Scientist: The target is the cytochrome bc1 complex Rieske iron-sulfur subunit from Actinomycetes bacterium: MSRRTAFVRNNGMSEAGDPSFTILYSRCVHLGCPVQPNGPIDEDSIKKIKNVELRPVLAQSFGCPCHGGQYNAEGNRTAGPPVRSLDRYSFSIRNGKLILGELFAVGNVSGTGANATISRFPWSVPGTHVDGLESWLYPLVPSQVTG

The starting antibody Fv, numbered sequentially along each chain, is: VH: EVKLHQSGAELVNPGASVKISCKAPGYTFPSIYIEWVKQRPGHGLEWIGEIEPGYGNINYNEKFKDKATFTADTSSNTAYMQLSSLTSDDSAVYYCAKDNIIYWGQGTTVTVSS VL: DIELTQSPSSMYASLGERVTITCKASQDIGELLNWFQQKPGKSPKTLIYHADILEDGVPSRFSGSGSGQDYSLIISSLEFEDMGIYYCLQFYEDPDTFGGGTKLELK

Predicted complex (target, then binder):
């Protein structure tokens, strides 16, 4: 049985008063190797939602063991061959429960935690690796196209 | 509001194969799981398995791994289930569903004739 | 595989009556359980997801409760349109499994 892994950071409350989380998918955007947190996981608080295992983390960086990709706490690439940020899960909060939403591709993240501005990779799917030519077509901080 | 639209009813001969389609809203299709469920008349429901088109993940219920084959076409936002070597036990209504089986398609009736 | 045992398998109830249907799992499923209604010839319609969250557009007379292994669907005041078969589903682990159903008929 394959099960996806994601890292969850609790950002506290947003300025709007809503609980805020950063939920990063654990697969490197280069060739799909599992990234590893460079710091600890709260192993006693691991949560499972059907096909996803959520691993709680504090703010920390992540490393890809395969080709030396590195990502910061927001999932932005800091070293190595990746050309965009880690994919993220969306979420909602209902009845005090975190409801995991859809996985989406991320181009770049400005800011941190509850104050982050997440630039989606437009017209792209999660898991589609953007090596070489396609990174020229989708800038790291893409402008909004229609909306 | 997500709508799943399935292909129409099928009347097929024993030993043949059938392919059922399930079309989903386009811009979120690769990031979701499309799940398949069998319901026989007068029987309960059985989970056949699931496909996630974006990463290509496929999970079959062990009971159906030799009966069902999942594919998807992200350009048309359509998931497919092929049922092979049909017998009368395969006569059923087949549903696609998404979001941990919260949203259901309208169902596709497969009838395996004599 | 996780077994879900629904009770009762069928029942008769009067308009306005409070109806309770139960679903017992063979292990703790962490509230990862949905309730569906199905009318003859129709596709299932989700009522409750994650044990106790009411789906949009579902009347407030429906509610869900439970934790661990024991879950309930409650109809606070039965209406004519509530006749049909009710199912629970767990999605805690593969394969997803369904309860055997509860047929609800008007007395």
């Amino acid at each position: 049985m394959s099960r996806r892994t994601a890292f969850v950071r609790n950002n506290g409350m947003s300025e709007a008063g809503d609980p805020s989380f950063t939920i990063l998918y654990s697969r490197c955007v280069h060739l799909g190797c599992p990234v590893q947190p460079n710091g600890p996981i709260d192993e006693d608080s691991i949560k499972k939602i059907k096909n996803v295992e959520l691993r709680p983390v504090l703010a920390q960086s992540f490393g890809c063991p395969c080709h030396g990709g590195q990502y910061n706490a927001e999932g932005n690439r800091t070293a190595g061959p990746p050309v965009r940020s880690l994919d993220r899960y969306s979420f909602s909060i209902r009845n005090g429960k975190l409801i995991l939403g859809e996985l989406f591709a991320v181009g770049n993240v400005s800011g941190t935690g509850a104050n982050a501005t997440i630039s989606r990779f437009p017209w792209s799917v999660p898991g589609t690796h953007v090596d070489g030519l396609e990174s020229w077509l989708y800038p790291l901080v893409p402008s909004q196209v229609t909306g | 509001e997500v709508k799943l639209h399935q292909s129409g009813a099928e009347l097929v001969n024993p030993g043949a194969s059938v392919k059922i389609s399930c079309k989903a809203p386009g811009y979120t299709f690769p990031s979701i799981y499309i799940e398949w469920v069998k319901q026989r008349p007068g029987h309960g429901l059985e989970w056949i398995g699931e496909i996630e088109p974006g990463y290509g993940n496929i999970n079959y219920n062990e009971k159906f791994k030799d009966k069902a084959t999942f594919t998807a076409d992200t350009s048309s936002n359509t998931a497919y289930m092929q049922l092979s070597s049909l017998t009368s036990d395969d006569s059923a209504v087949y549903y696609c569903a998404k979001d941990n089986i919260i949203y259901w398609g309208q169902g596709t009736t497969v009838t395996v004739s004599s | 595989d996780i077994e879900l045992t629904q009770s009762p398998s069928s029942m008769y109830a009067s308009l306005g009556e409070r109806v309770t249907i139960t679903c017992k799992a063979s292990q703790d499923i962490g509230e990862l359980l949905n309730w569906f209604q199905q009318k003859p010839g129709k596709s299932p319609k989700t009522l409750i997801y994650h044990a106790d969250i009411l789906e949009d557009g579902v009347p407030s007379r429906f509610s869900g409760s439970g934790s661990g292994q024991d879950y309930s669907l409650i109809i606070s005041s039965l209406e004519f349109e509530d006749m049909g078969i009710y199912y629970c589903l767990q999605f805690y682990e593969d394969p997803d499994t369904f309860g055997g159903g509860t047929k609800l008929e008007l007395k």

Colleague: Every structure and outcome here is computed, not measured.

Scientist: The first mutant combines H:S31L, H:Y33D and H:Y55Q in the heavy chain with L:D56I in the light. Leaving target residues unprefixed, H:S31 hydrogen-bonds to L103, H:Y55 to D87 and G127, H:Y33 touches R4 and N51, and L:D56 grazes R94. Would this raise or lower binding?

Colleague: Lower it sharply, the prediction says. No reliable pose emerges, possibly because several polar contacts are disturbed together.

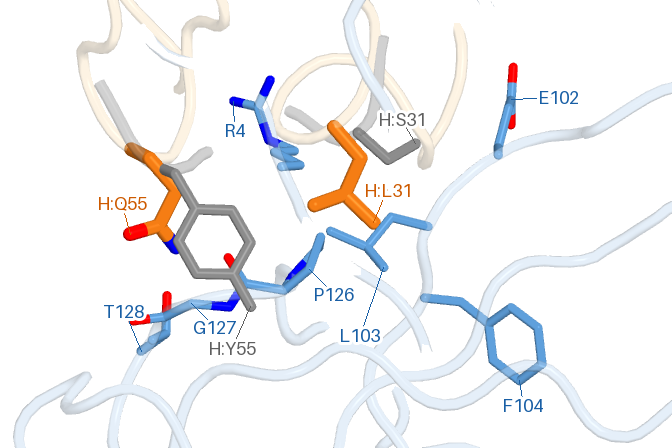
H:Y55Q and H:S31L are overlaid on the earlier pose near R4, L103 and G127, with old side chains gray, new ones orange and target residues blue. Dashes in these pictures mark polar contacts in a single prediction; the text goes by what most predictions agree on, which may be fewer bonds.

Scientist: H:N57 brushes S2 and R4, L:D94 brushes K50, and H:K98 has no steady partner. What do H:S31F, H:N57D, H:K98Q and L:D94G do to the complex's strength?

Colleague: They're predicted to weaken it greatly, leaving its arrangement uncertain. Phenylalanine may crowd L103, but no mutation is isolated.

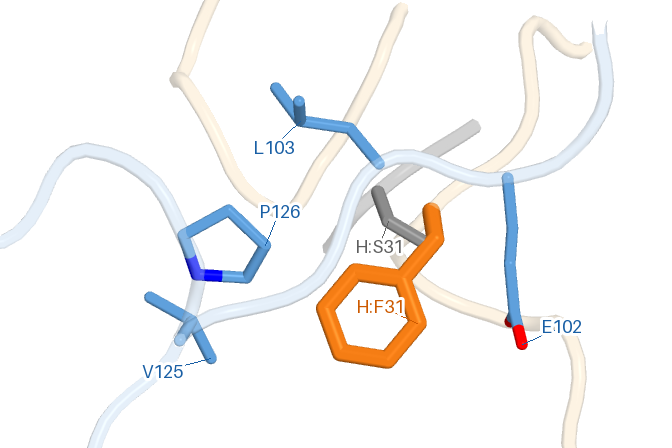
H:S31F is shown with E102, L103 and P126.

Scientist: H:E52 salt-bridges R4, while H:I32 lacks a steady contact. Do H:I32W, H:E52Y, H:Y55I and H:N57D hold the target more firmly?

Colleague: No, less firmly in the model, with no dependable placement. Losing that bridge could contribute.

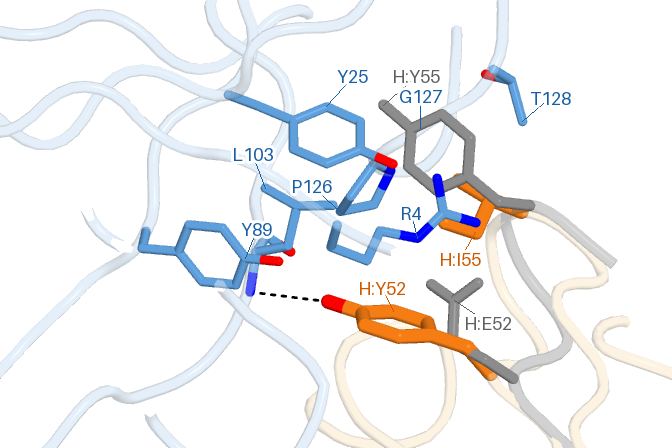
H:Y55I and H:E52Y appear with R4, Y25 and L103.

Scientist: Would I regret ordering H:F29Y, H:Y33W, H:Y55L and L:D94L? Of the old residues, only H:F29 has no steady contact.

Colleague: No, predicted binding improves, and this becomes the incumbent, the design later mutants build on. H:Y29 grazes E102, H:W33 meets N51, H:L55 meets V125, and L:L94 lies against K50, which gains a backbone hydrogen bond with L:F91. Nonpolar packing may outweigh the lost tyrosine hydrogen bonds.

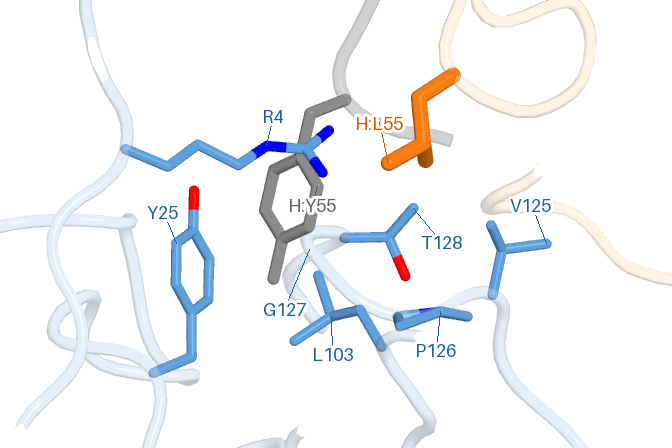
H:Y55L is shown with V125, P126 and G127.

Scientist: H:E50 and L:D96 salt-bridge K50, which L:F91 and L:L94 also contact. Would H:E50L, L:F91L, L:L94R and L:D96G raise or lower binding?

Colleague: A steep drop is expected, and the pose is unresolved. Removing two acids and adding arginine probably makes this site inhospitable to lysine.

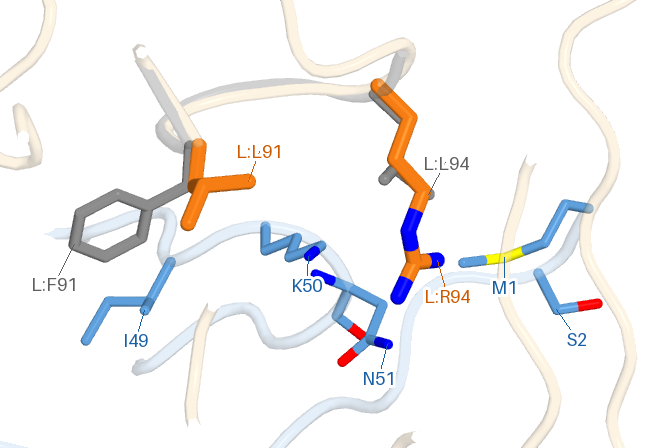
L:L94R and L:F91L are overlaid on the earlier pose near K50 and N51.

Scientist: L:L32 rests against I49. What does L:L32I do to the complex?

Colleague: It weakens the modelled complex. Isoleucine only skims K47, K48 and I49. Branching nearer the backbone may spoil the fit, despite added packing by L:I53 and L:F91.

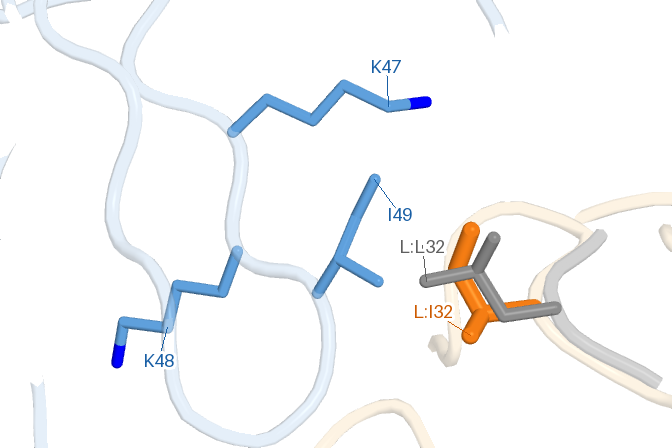
L:L32I appears with K47, K48 and I49.

Scientist: H:L55 touches V125. Does reverting it, H:L55Y, leave the target more firmly bound?

Colleague: No, far less firmly by prediction, with no trustworthy pose. Tyrosine fits in the starting design, so leucine's advantage may depend on the mutations that accompany it.

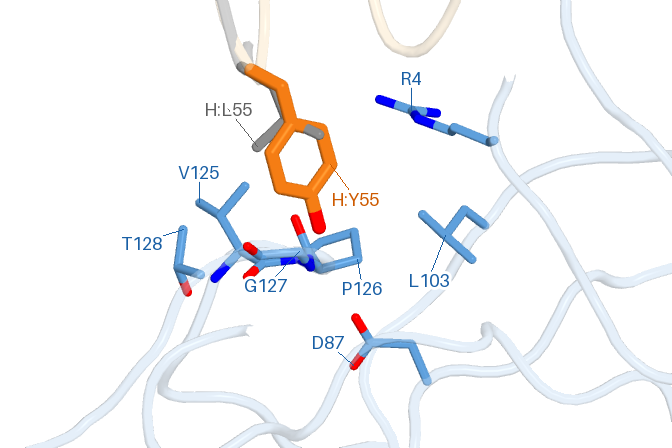
H:L55Y is overlaid on the earlier pose near D87, V125 and G127.

Scientist: H:Y29 grazes E102, H:E35 salt-bridges K50, H:I58 has no steady partner, and L:L32 touches I49. Would I regret H:Y29D, H:E35R, H:I58L and L:L32E?

Colleague: Probably; computed binding is much worse, and the antibody can't be placed reliably. Reversing a charge beside K50 is a plausible cause.

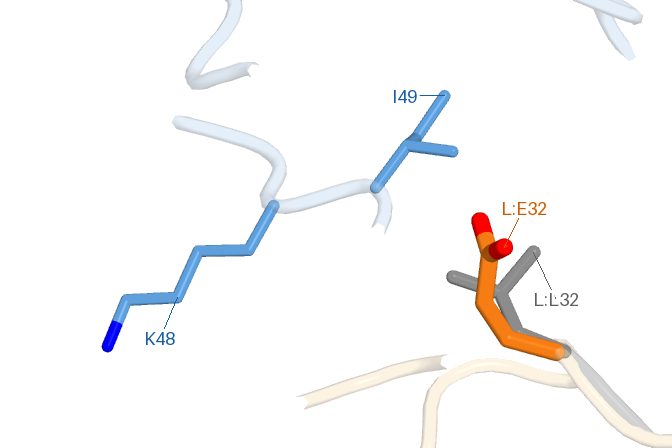
L:L32E is overlaid on the earlier pose near K48 and I49.

Scientist: H:N57 only just reaches R4. Would H:N57D alone raise or lower binding?

Colleague: Raise it, the model suggests, making this the incumbent. Aspartate forms a salt bridge with R4, the likely reason, and H:W33 now meets R4 too. Two earlier losing mutants contain this mutation, so a combination can hide a useful change.

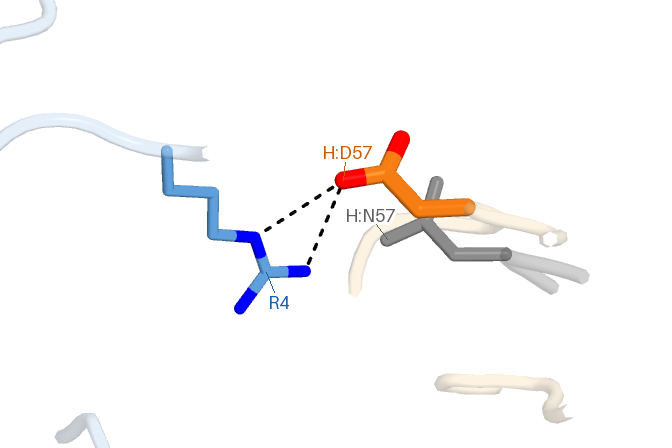
H:N57D is shown with R4.

Scientist: L:L94 now nestles against M1, K50 and N51. What does L:L94I do to the complex's strength?

Colleague: It's expected to weaken it. Isoleucine keeps those partners, but H:W47 loses M1, suggesting that side-chain shape affects neighboring packing.

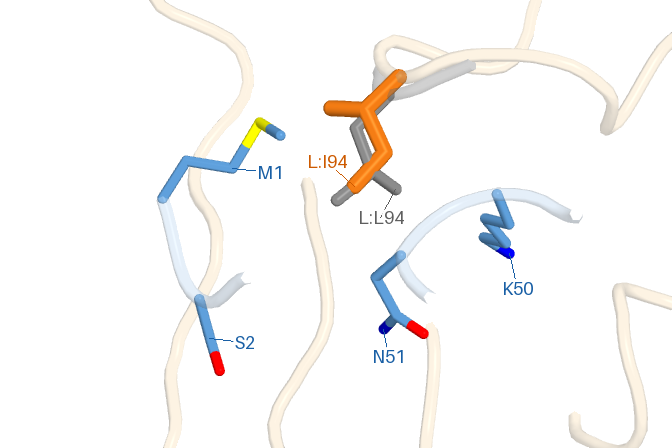
L:L94I appears with M1, K50 and N51.

Scientist: H:Y29 and H:P30 currently lack steady contacts, and H:S31 touches P126. Do H:Y29V, H:P30A, H:S31R and L:L94F give a firmer hold?

Colleague: No, a looser one is predicted. H:R31 and L:F94 keep their predecessors' partners, H:A30 brushes V125, and H:V29 stays unengaged. The contacts don't clearly explain the decline.

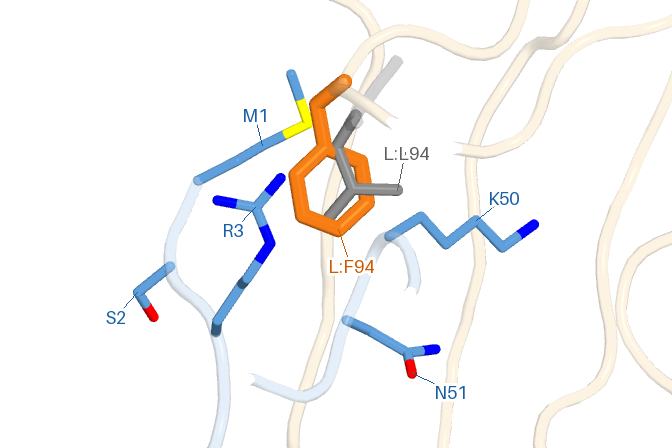
L:L94F is shown with M1, K50 and N51.

Scientist: H:I32 now touches E102 and H:L55 touches P126. L:H50 contacts K97 and I99, and L:L54 grazes R94. Would I regret H:I32S, H:L55P, L:H50F and L:L54F?

Colleague: Probably; predicted binding falls a long way, and no clear pose remains. Proline might distort the heavy chain's second binding loop, though any of the four could contribute.

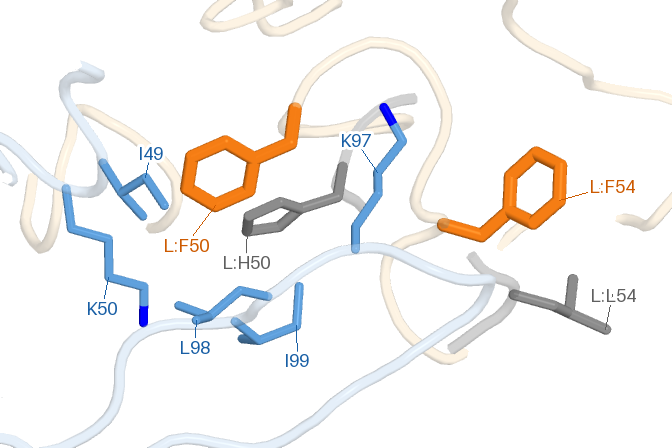
L:H50F and L:L54F appear with K97 and I99.

Scientist: Back to the leucine against M1, K50 and N51. Would the reversion L:L94D raise or lower binding?

Colleague: Lower it greatly, by prediction. Aspartate keeps only the packing with M1. Despite the nearby lysine, this position apparently needs leucine's nonpolar shape more than another acid.

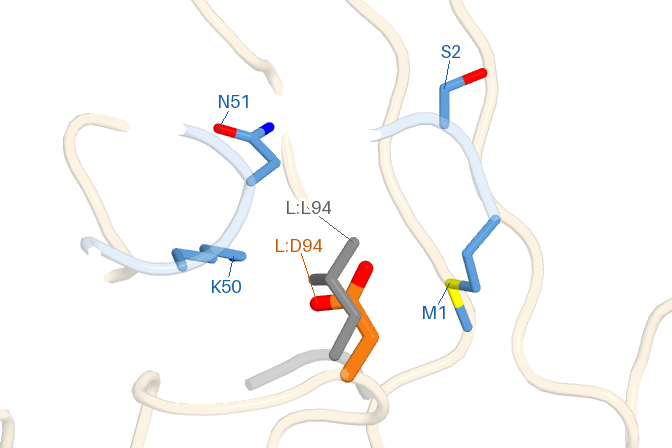
L:L94D is shown with M1, K50 and N51.

Scientist: H:Y29 and H:P30 remain unengaged, H:G54 skims V125, and L:P95 touches M1. What do H:Y29F, H:P30V, H:G54I and L:P95G do to the complex?

Colleague: They strengthen it in the model, giving a new incumbent. H:F29 lies against P122, W123 and S124, H:V30 against E102 and H:I54 against V125, while L:G95 only brushes M1. H:S31 gains hydrogen bonds with R4 and the L103 backbone. Since H:F29 has no steady contact in the starting design, its loop may now sit differently.

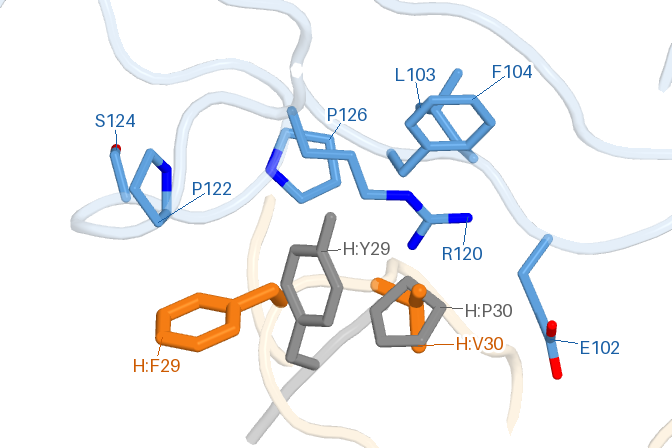
H:Y29F and H:P30V appear with E102, P122 and S124.

Scientist: H:E52 and H:D57 salt-bridge R4, H:L55 now makes only glancing contacts, including P126, and L:Y49 hydrogen-bonds to R94. Do H:E52Q, H:L55M, H:D57Y and L:Y49E bind the target more firmly?

Colleague: No, much less firmly as computed, without a credible pose. Stripping both acids from R4 is a likely contributor.

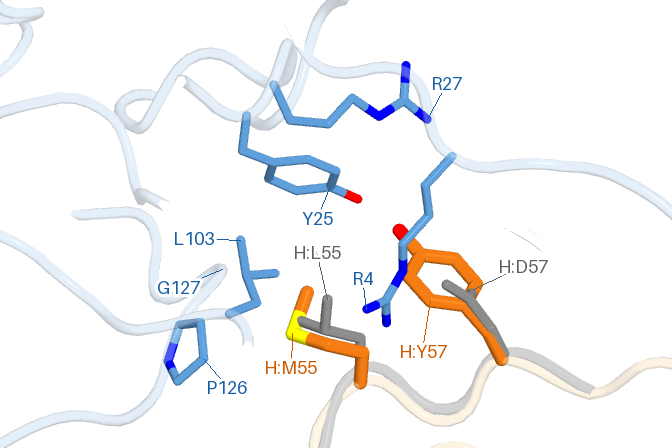
H:L55M and H:D57Y are overlaid on the earlier pose near R4, Y25 and P126.

Scientist: H:I32 touches E102, L:L32 touches I49, L:Y92 bonds backbone to backbone with K50, and L:L94 contacts M1 through R3, K50 and N51. Would I regret H:I32L, L:L32I, L:Y92W and L:L94M?

Colleague: Probably; expected binding is far worse, and the placement is uncertain. Even conservative swaps may upset a close fit, and L:L32I is already unfavorable alone.

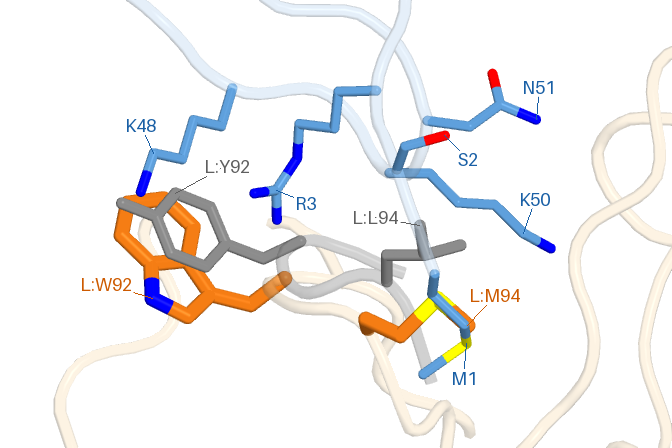
L:L94M and L:Y92W are overlaid on the earlier pose near M1, K50 and N51.

Scientist: Which design is best overall?

Colleague: The incumbent, carrying H:P30V, H:Y33W, H:G54I, H:Y55L, H:N57D, L:D94L and L:P95G. It's predicted to bind far better than the start, with a confidently modelled interface: VH: EVKLHQSGAELVNPGASVKISCKAPGYTFVSIWIEWVKQRPGHGLEWIGEIEPILGDINYNEKFKDKATFTADTSSNTAYMQLSSLTSDDSAVYYCAKDNIIYWGQGTTVTVSS VL: DIELTQSPSSMYASLGERVTITCKASQDIGELLNWFQQKPGKSPKTLIYHADILEDGVPSRFSGSGSGQDYSLIISSLEFEDMGIYYCLQFYELGDTFGGGTKLELK

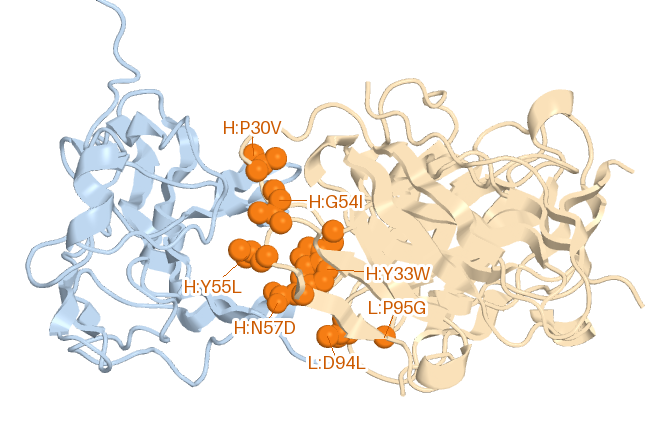
The final complex shows the target in pale blue, the binder in pale orange and side chains differing from the start as orange spheres.

Scientist: What does this target want from a binder?

Colleague: The predictions favor acids facing its basic residues: H:E52 and H:D57 at R4, and H:E35 and L:D96 at K50. L:E31 and L:D52 likewise pair with K97, though no mutant tests them.

Around those charges, they favor nonpolar side chains of particular shapes. Single mutations support leucine at L:94, L:32 and H:55. The packing from H:F29, H:V30, H:W33 and H:I54 is supported only in combination, as is keeping the small H:S31 beside L103.

They argue against isoleucine at L:32 or L:94, aspartate at L:94, and restoring tyrosine at H:55. Less directly, they warn against removing or reversing the negative charges around R4 and K50.